# Side-chain requirements of a minibinder against a DUF3576 protein

The starting design is a 63-residue minibinder that lays two helices across the strands of its target, a DUF3576 domain-containing protein from a Gemmatimonadales bacterium. All structures and binding outcomes described here come from computational prediction, not from experiment.

Target sequence: MALSRSHTYLLLLLSFSAGACSGLVAGPESSSVTPVPASRDSAYVRSRRALQGEAFTLDVVDSAGGRLTGTRWPSASAQQGTSAACHVMVALQIQGNRNSSEVTSTSRWVAPGGMSDKAPTVCEKERSEVLDRTAQVLAPPAAP

Starting design: SSEREERRRELRRLKAIVRALRRRAIYIYLNAGSDDELKQAVLQIIDILAVLEHRIQQAIEAQ

The predicted pose of the binder on its target:
């Protein structure tokens, strides 16, 4: 397969779409670290499960490098006029040894432009809540 | 109809191309190191492609 031909068609597609990119609104990146009292490999499996449980589509799955990314698209109900059409994007880096590990998450939201003035607040709340639930799956509270 | 099925197939092909490009762009972003100008430019491309991919999926479902 000739990669240059495929990239040419995709670059032309991107040129057409670039005229529409002025209509996107994006939130700033947010980073956090979740310590996991488990092996690096166990934390990776937990991370993959946590993202899939929050309806992320996994984009980059690199278990050897400890990297995992996902995109969460808006639900049909969130696409109605009362909710922002928030896309949530996350990148996880998992590092550690056999006994303990860390999951560093970097996330942000994106929405099409022309949304209401409340879209940044709504999308930031959704991003935060989704990532908080993800972190709870990674490191559940200790049993009493 | 066969026209609707062919249009749906074409949209799925387009979605696959957009997804492949978005995954490539994510890879560039993750490996860009401290080149902030490259990272920012690629991030905008990733975001455009994600919205486009979703709109193509919506178009598939509308067929």
């Amino acid at each position: 397969m000739a990669l240059s031909r495929s990239h040419t068609y995709l670059l032309l597609l991107l040129s057409f779409s670039a005229g529409a990119c002025s209509g996107l609104v994006a939130g700033p990146e947010s980073s956090s670290v979740t310590p996991v009292p488990a092996s690096r490999d166990s934390a990776y499996v937990r991370s993959r499960r946590a993202l899939q449980g929050e309806a992320f589509t996994l984009d980059v799955v690199d278990s050897a490098g400890g990297r995992l990314t996902g995109t969460r698209w808006p639900s049909a109900s969130a696409q109605q006029g009362t909710s922002a059409a928030c896309h949530v994007m996350v990148a996880l880096q998992i590092q550690g040894n056999r006994n303990s590990s860390e999951v560093t998450s970097t996330s942000r939201w994106v929405a099409p432009g022309g949304m209401s003035d409340k879209a940044p607040t709504v999308c930031e709340k959704e991003r935060s809540e989704v990532l908080d639930r993800t972190a709870q799956v990674l490191a559940p509270p200790a049993a009493p | 109809s066969s026209e609707r099925e062919e249009r749906r197939r074409e949209l799925r092909r387009l979605k696959a191309i957009v997804r492949a490009l978005r995954r490539r762009a994510i890879y560039i972003y993750l490996n860009a190191g401290s080149d902030d100008e490259l990272k920012q430019a690629v991030l905008q491309i990733i975001d455009i492609l994600a919205v486009l991919e979703h709109r193509i999926q919506q178009a598939i479902e509308a067929q």

On binder helix 1, R19, R22 and R23 gather around target D59, while I26, Y27 and L30 cover target V60. On helix 2, D47 forms a salt bridge with target R108, I48 and V51 rest on target L24, and H54 lies against target W73. Each mutant is built from, and compared with, the best design so far, called the reference. Substitutions always refer to the binder.

## Polar contacts and the L24 patch

Q58S, near the end of helix 2, leaves predicted binding about the same and is not retained. Serine loses the glutamine's hydrogen bond to target Q79, which suggests that this peripheral bond contributes little.

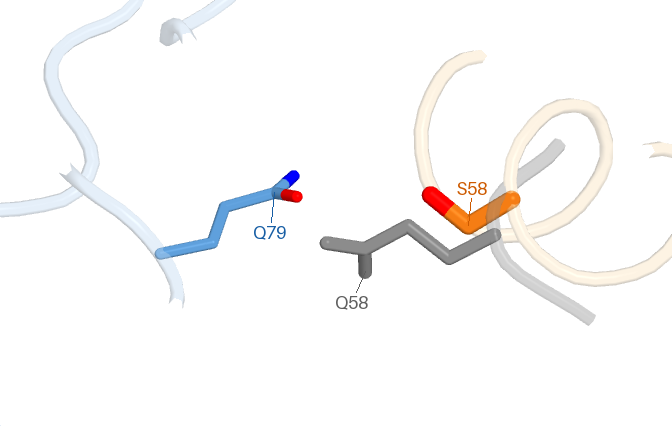
Q58S beside target Q79, with the old side chain gray, the new one orange and target residues blue. Each close-up shows one of several predicted models, with close polar atoms joined by dashes; the text follows the consensus of the predictions, so the two can differ.

With R19K on helix 1, predicted affinity falls. Arginine both bonds to the backbone of target L58 and pairs with D59, whereas lysine only grazes T57. Binder R23 takes over both interactions, apparently without compensating. The branched guanidinium group probably bridges these two partners better than a single amine.

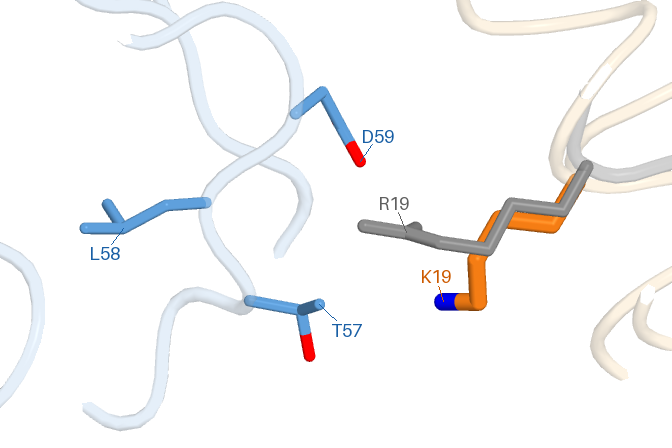
R19K with target T57, L58 and D59.

The helix 2 mutant V51I+R55Y ranks lower. Isoleucine keeps valine's contacts with target L24 and H87 and adds V110, A111 and P112, while position 55 brushes P112 as either residue. The extra packing brings no net benefit, and the contacts do not explain the decline.

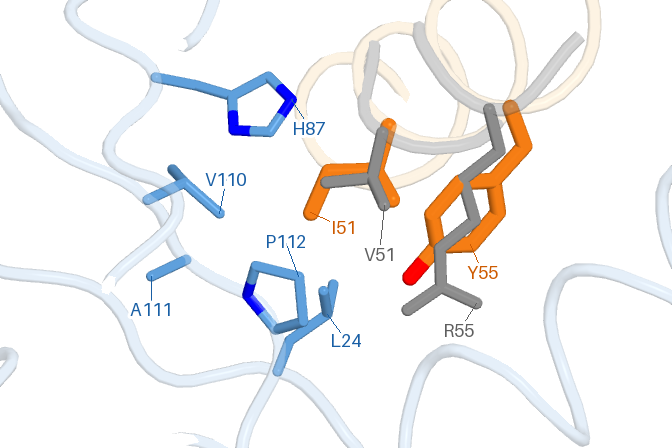
V51I+R55Y with target L24, H87, V110, A111 and P112.

## The W73 loop and the surface around V60

L21M+H54N scores far below the reference, with no reliable binding arrangement. Binder L21 has no stable target contact, but H54 packs against target W73 and P74 and bonds to Q79. Losing that ring may matter, although the methionine could also disturb the binder itself.

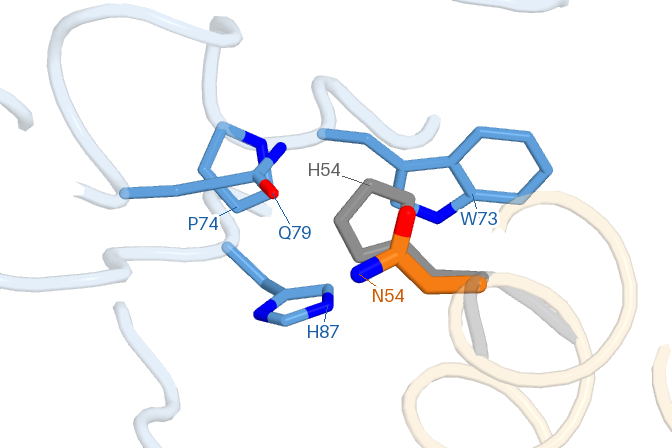
H54N overlaid on the earlier pose, near target W73, P74, Q79 and H87.

Computed binding goes down sharply with I26M alone, and the mutant cannot be placed with confidence. Isoleucine sits on helix 1 against target D59, V60 and T69. Methionine is also hydrophobic, so the likely requirement is a compact, branched shape that a longer, flexible chain cannot supply.

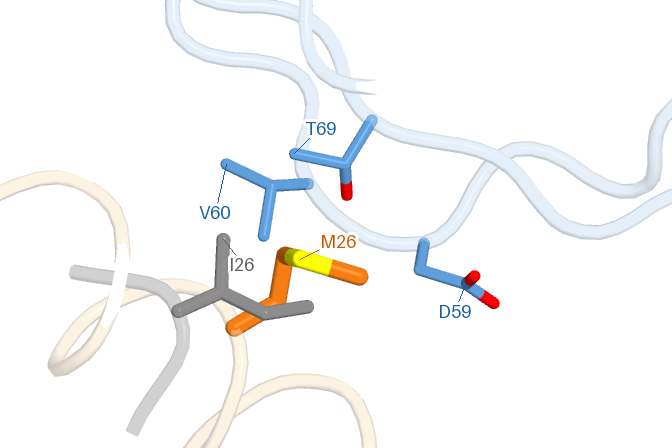
I26M with target D59, V60 and T69.

For R23H+Y27Q, predicted binding is much weaker. Histidine lies against target D59 without arginine's backbone hydrogen bond, and glutamine only skims V60 and R67 where tyrosine covered V60. Binder R19 also loses its bonds to target L58 and D59, so the damage appears to spread along helix 1.

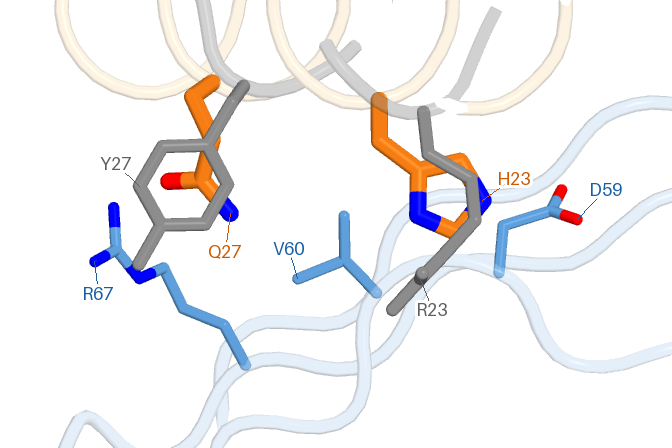
R23H+Y27Q with target D59, V60 and R67.

L30M+R55K ranks far lower and yields no dependable complex. Binder L30 covers target V60 and T69, while R55 is only marginally in contact with P112. The leucine is thus the likelier loss, though this pair cannot establish it.

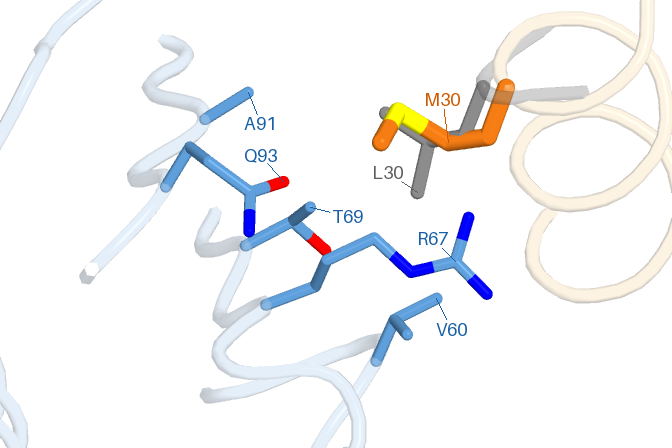
L30M overlaid on the earlier pose, near target V60, R67, T69, A91 and Q93.

## Helix 2 and its neighbours on helix 1

With I48P, predicted affinity rises, and this mutant becomes the reference. Isoleucine touches target C21 and L24, whereas proline touches only L24. The binder shifts, giving up the bond from R22 to target T71 and the packing of I26 on T69 and L30 on V60. These losses do not explain the gain. Proline lacks a backbone NH and tends to bend helices, so it may reseat helix 2 favorably.

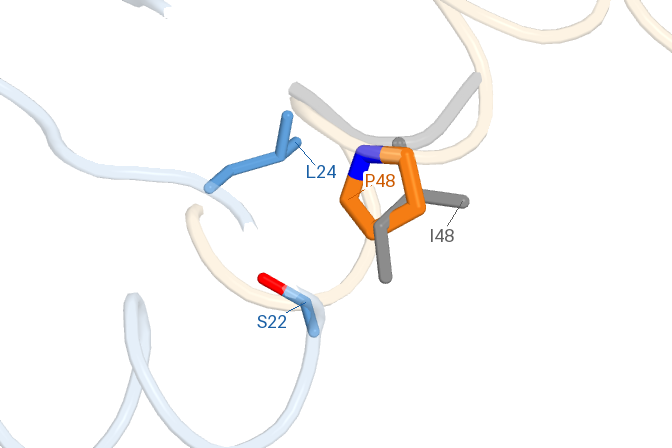
I48P near target S22 and L24, with the old binder overlaid on the new pose.

L30M+H54F sends computed binding steeply down, leaving the placement uncertain. In the reference, L30 lies on target R67 and T69, and H54 on W73. Phenylalanine keeps a ring but removes its polar nitrogens. Both mutants carrying L30M fare badly, which casts suspicion on it without isolating it.

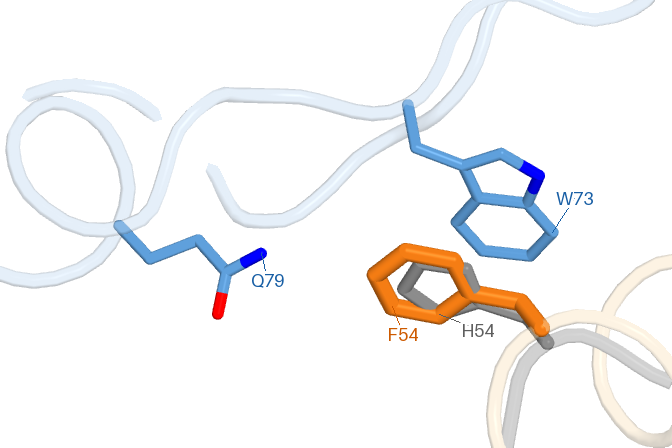
H54F overlaid on the earlier pose, near target W73 and Q79.

R19L+L43I also scores far below the reference and has no trustworthy docked structure. Leucine cannot reproduce arginine's bonds to target L58 and D59, a plausible cause given R19K. Isoleucine moves the branch point of the side chain lying on target R108, with unknown effect.

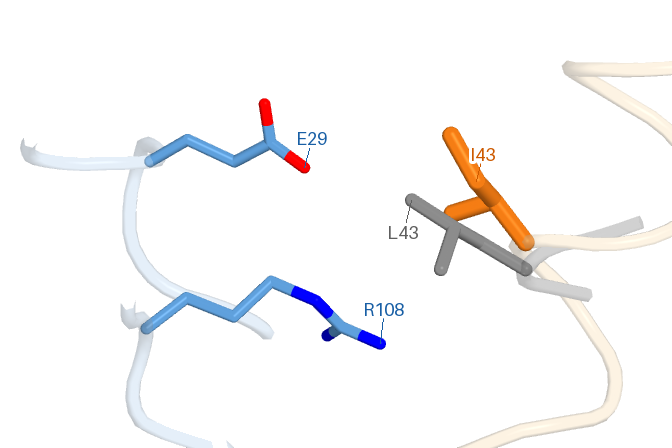
L43I overlaid on the earlier pose, near target E29 and R108.

L14A+Q63V ranks level with the reference and is set aside. Neither position, on helix 1 or at the binder's C terminus, holds a lasting target contact before or after. Binder I26 regains target T69, to no evident advantage.

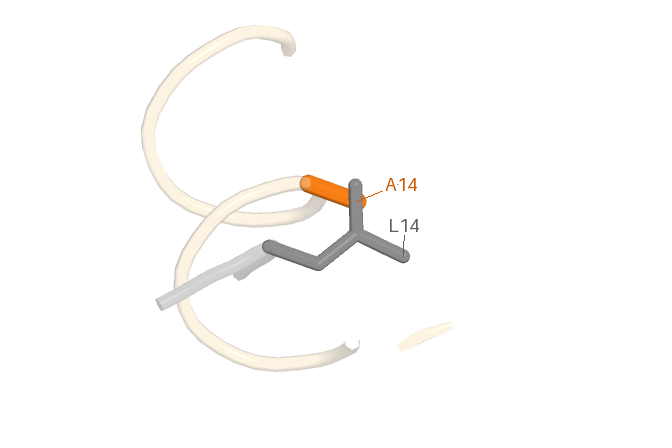
L14A, with no target residue close enough to be drawn.

After A50M, predicted affinity falls a long way and no convincing binding mode remains. Alanine on helix 2 lightly touches target W73 and H87. There is probably too little room here for methionine, which would push the helix away.

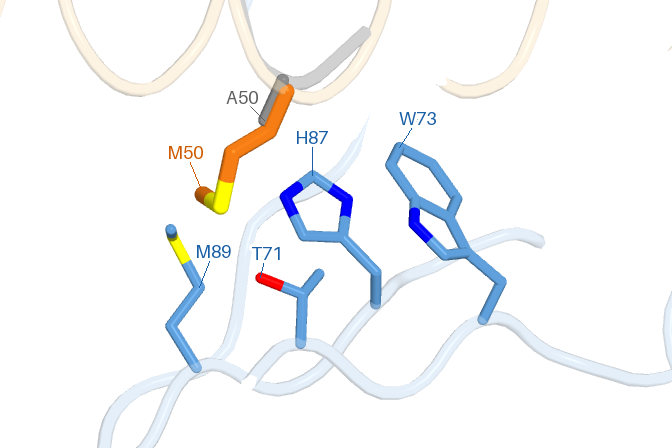
A50M overlaid on the earlier pose, near target T71, W73, H87 and M89.

## The D59 strand, L24 and the E29–R108 site

Predicted binding is stronger for R23K+Y27L, and both substitutions join P48 in the reference. Lysine gives up arginine's bond to the backbone of target D59 and only brushes D59 and V60. Leucine maintains the packing on V60, and binder I26 recovers target T69. Unlike R23H+Y27Q, this pair preserves a positive charge at 23 and a hydrophobic group at 27. Either may account for the contrast, but neither can be credited alone for the gain.

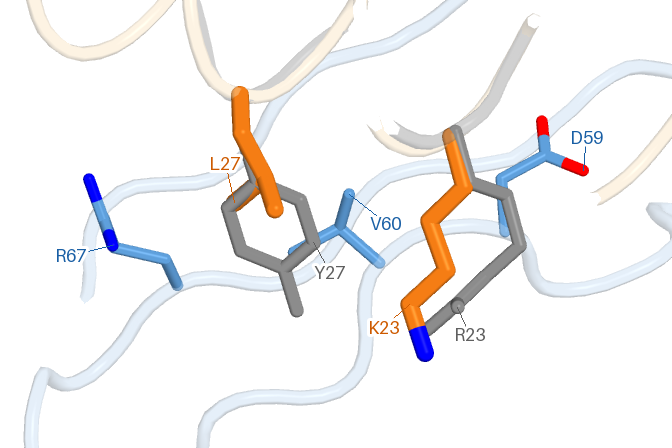
R23K+Y27L near target D59, V60 and R67, with the old binder overlaid on the new pose.

P48K+Q63E ranks much lower, and its position on the target is unresolved. Lysine replaces the proline on target L24 with a long, charged chain, presumably ill suited to that nonpolar contact. Binder Q63 has no regular partner on the target, but its substitution may still contribute.

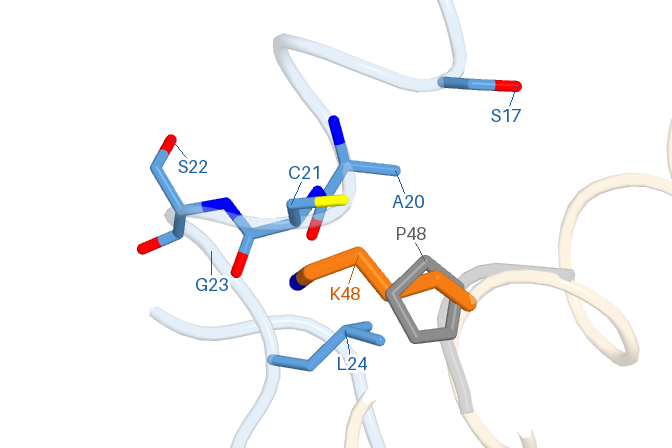
P48K overlaid on the earlier pose, near target S17, A20, C21, S22, G23 and L24.

R22K+L43H scores above the reference and replaces it. Lysine keeps the salt bridge to target D59 and packs against it. Where leucine merely rests on target R108, histidine packs against and hydrogen bonds to both E29 and R108. Its ring can donate and accept hydrogen bonds, which suits this oppositely charged pair, although the two substitutions are not tested separately. The binder shifts again, bringing its E53 close to the like charge of target D59.

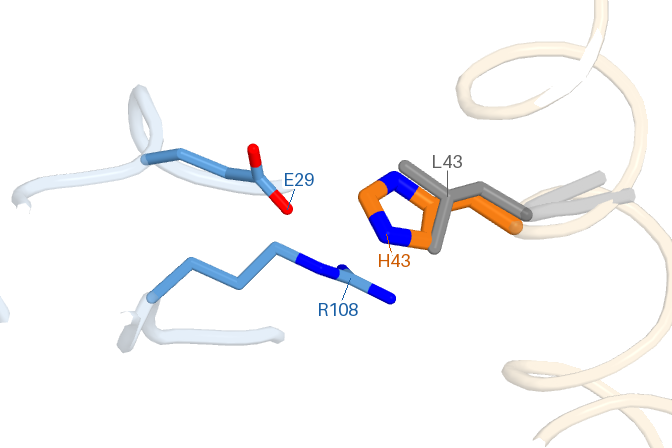
L43H with target E29 and R108.

Computed binding goes down heavily for L30N+L52V, which finds no reliable fit. Asparagine puts a polar amide where leucine covers target V60 and T69, probably forfeiting hydrophobic packing. Binder L52 has no persistent target contact, though valine, a poorer helix former, could affect the fold.

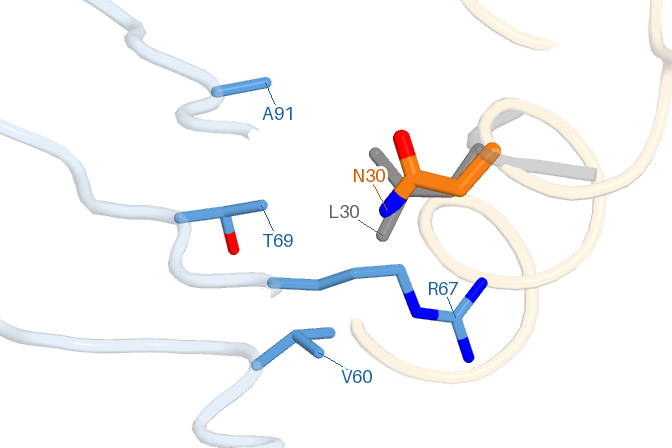
L30N overlaid on the earlier pose, near target V60, R67, T69 and A91.

With L14F+P48V, predicted binding is far weaker. Phenylalanine gains a contact with target L13, but valine only grazes L24, and binder L30 leaves target V60 and T69. Together with I48P, this hints that proline offers backbone geometry as well as nonpolar surface, though F14 could also displace the binder.

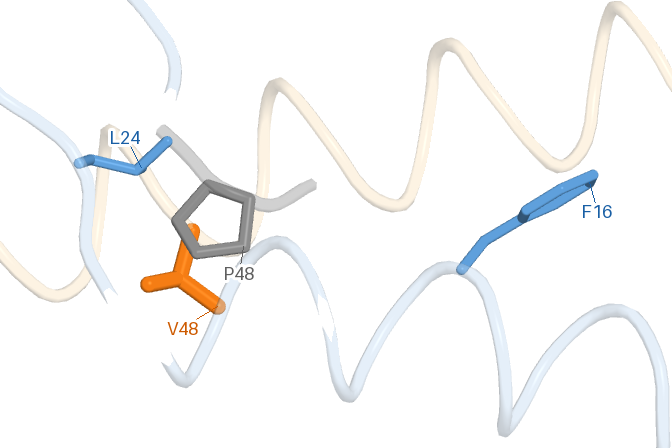
P48V with target F16 and L24.

R13I+N31V ranks far below the reference, without a credible bound structure. Valine cannot make the hydrogen bond that N31, on helix 1, forms with target R67. Binder R13 makes no sustained target contact, but isoleucine there removes a charge, so the cause remains ambiguous.

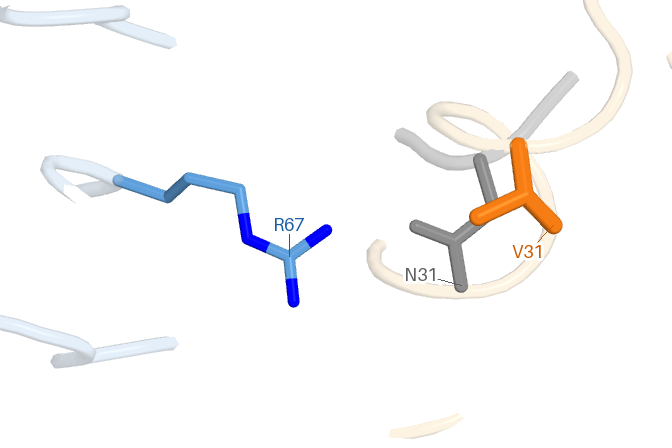
N31V overlaid on the earlier pose, near target R67.

## What the target asks of a binder

The best design carries R22K+R23K+Y27L+L43H+I48P. It ranks far higher than the starting design, and its interface is predicted with confidence.

Final design: SSEREERRRELRRLKAIVRALKKRAILIYLNAGSDDELKQAVHQIIDPLAVLEHRIQQAIEAQ

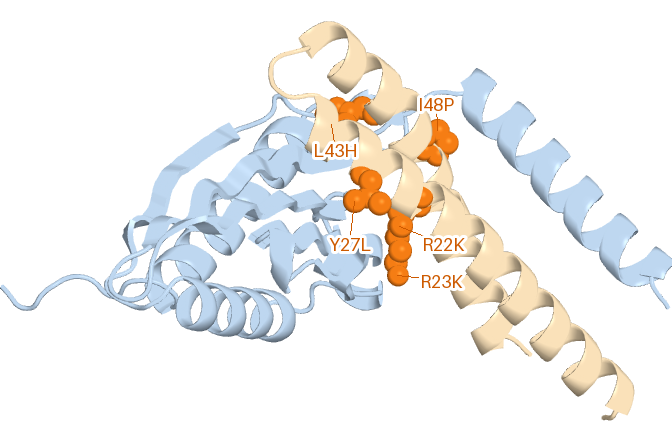
The final complex, with the target pale blue, the binder pale orange and side chains that differ from the start as orange spheres.

On helix 1, the predictions favor positive residues around target D59, with arginine at 19 to reach the L58 backbone and lysines at 22 and 23. Branched hydrophobic residues, I26, L27 and L30, cover the surface around target V60 and T69. Binder Y29 and N31 add hydrogen bonds to target E29 and R67, respectively.

On helix 2, they favor histidine at 43 between target E29 and R108, a small residue at 50, and proline at 48 beside V51 on target L24. The model also retains binder H54 on target W73, along with the untested I46 on target M89 and D47 paired with target R108.

The clearest changes to avoid, each tested alone, are methionine at 26 or 50 and lysine at 19. Paired substitutions argue more tentatively against replacing binder L30, N31, P48 or H54. Additional contacts do not by themselves raise predicted affinity, and side-chain shape appears to matter as much as chemical class.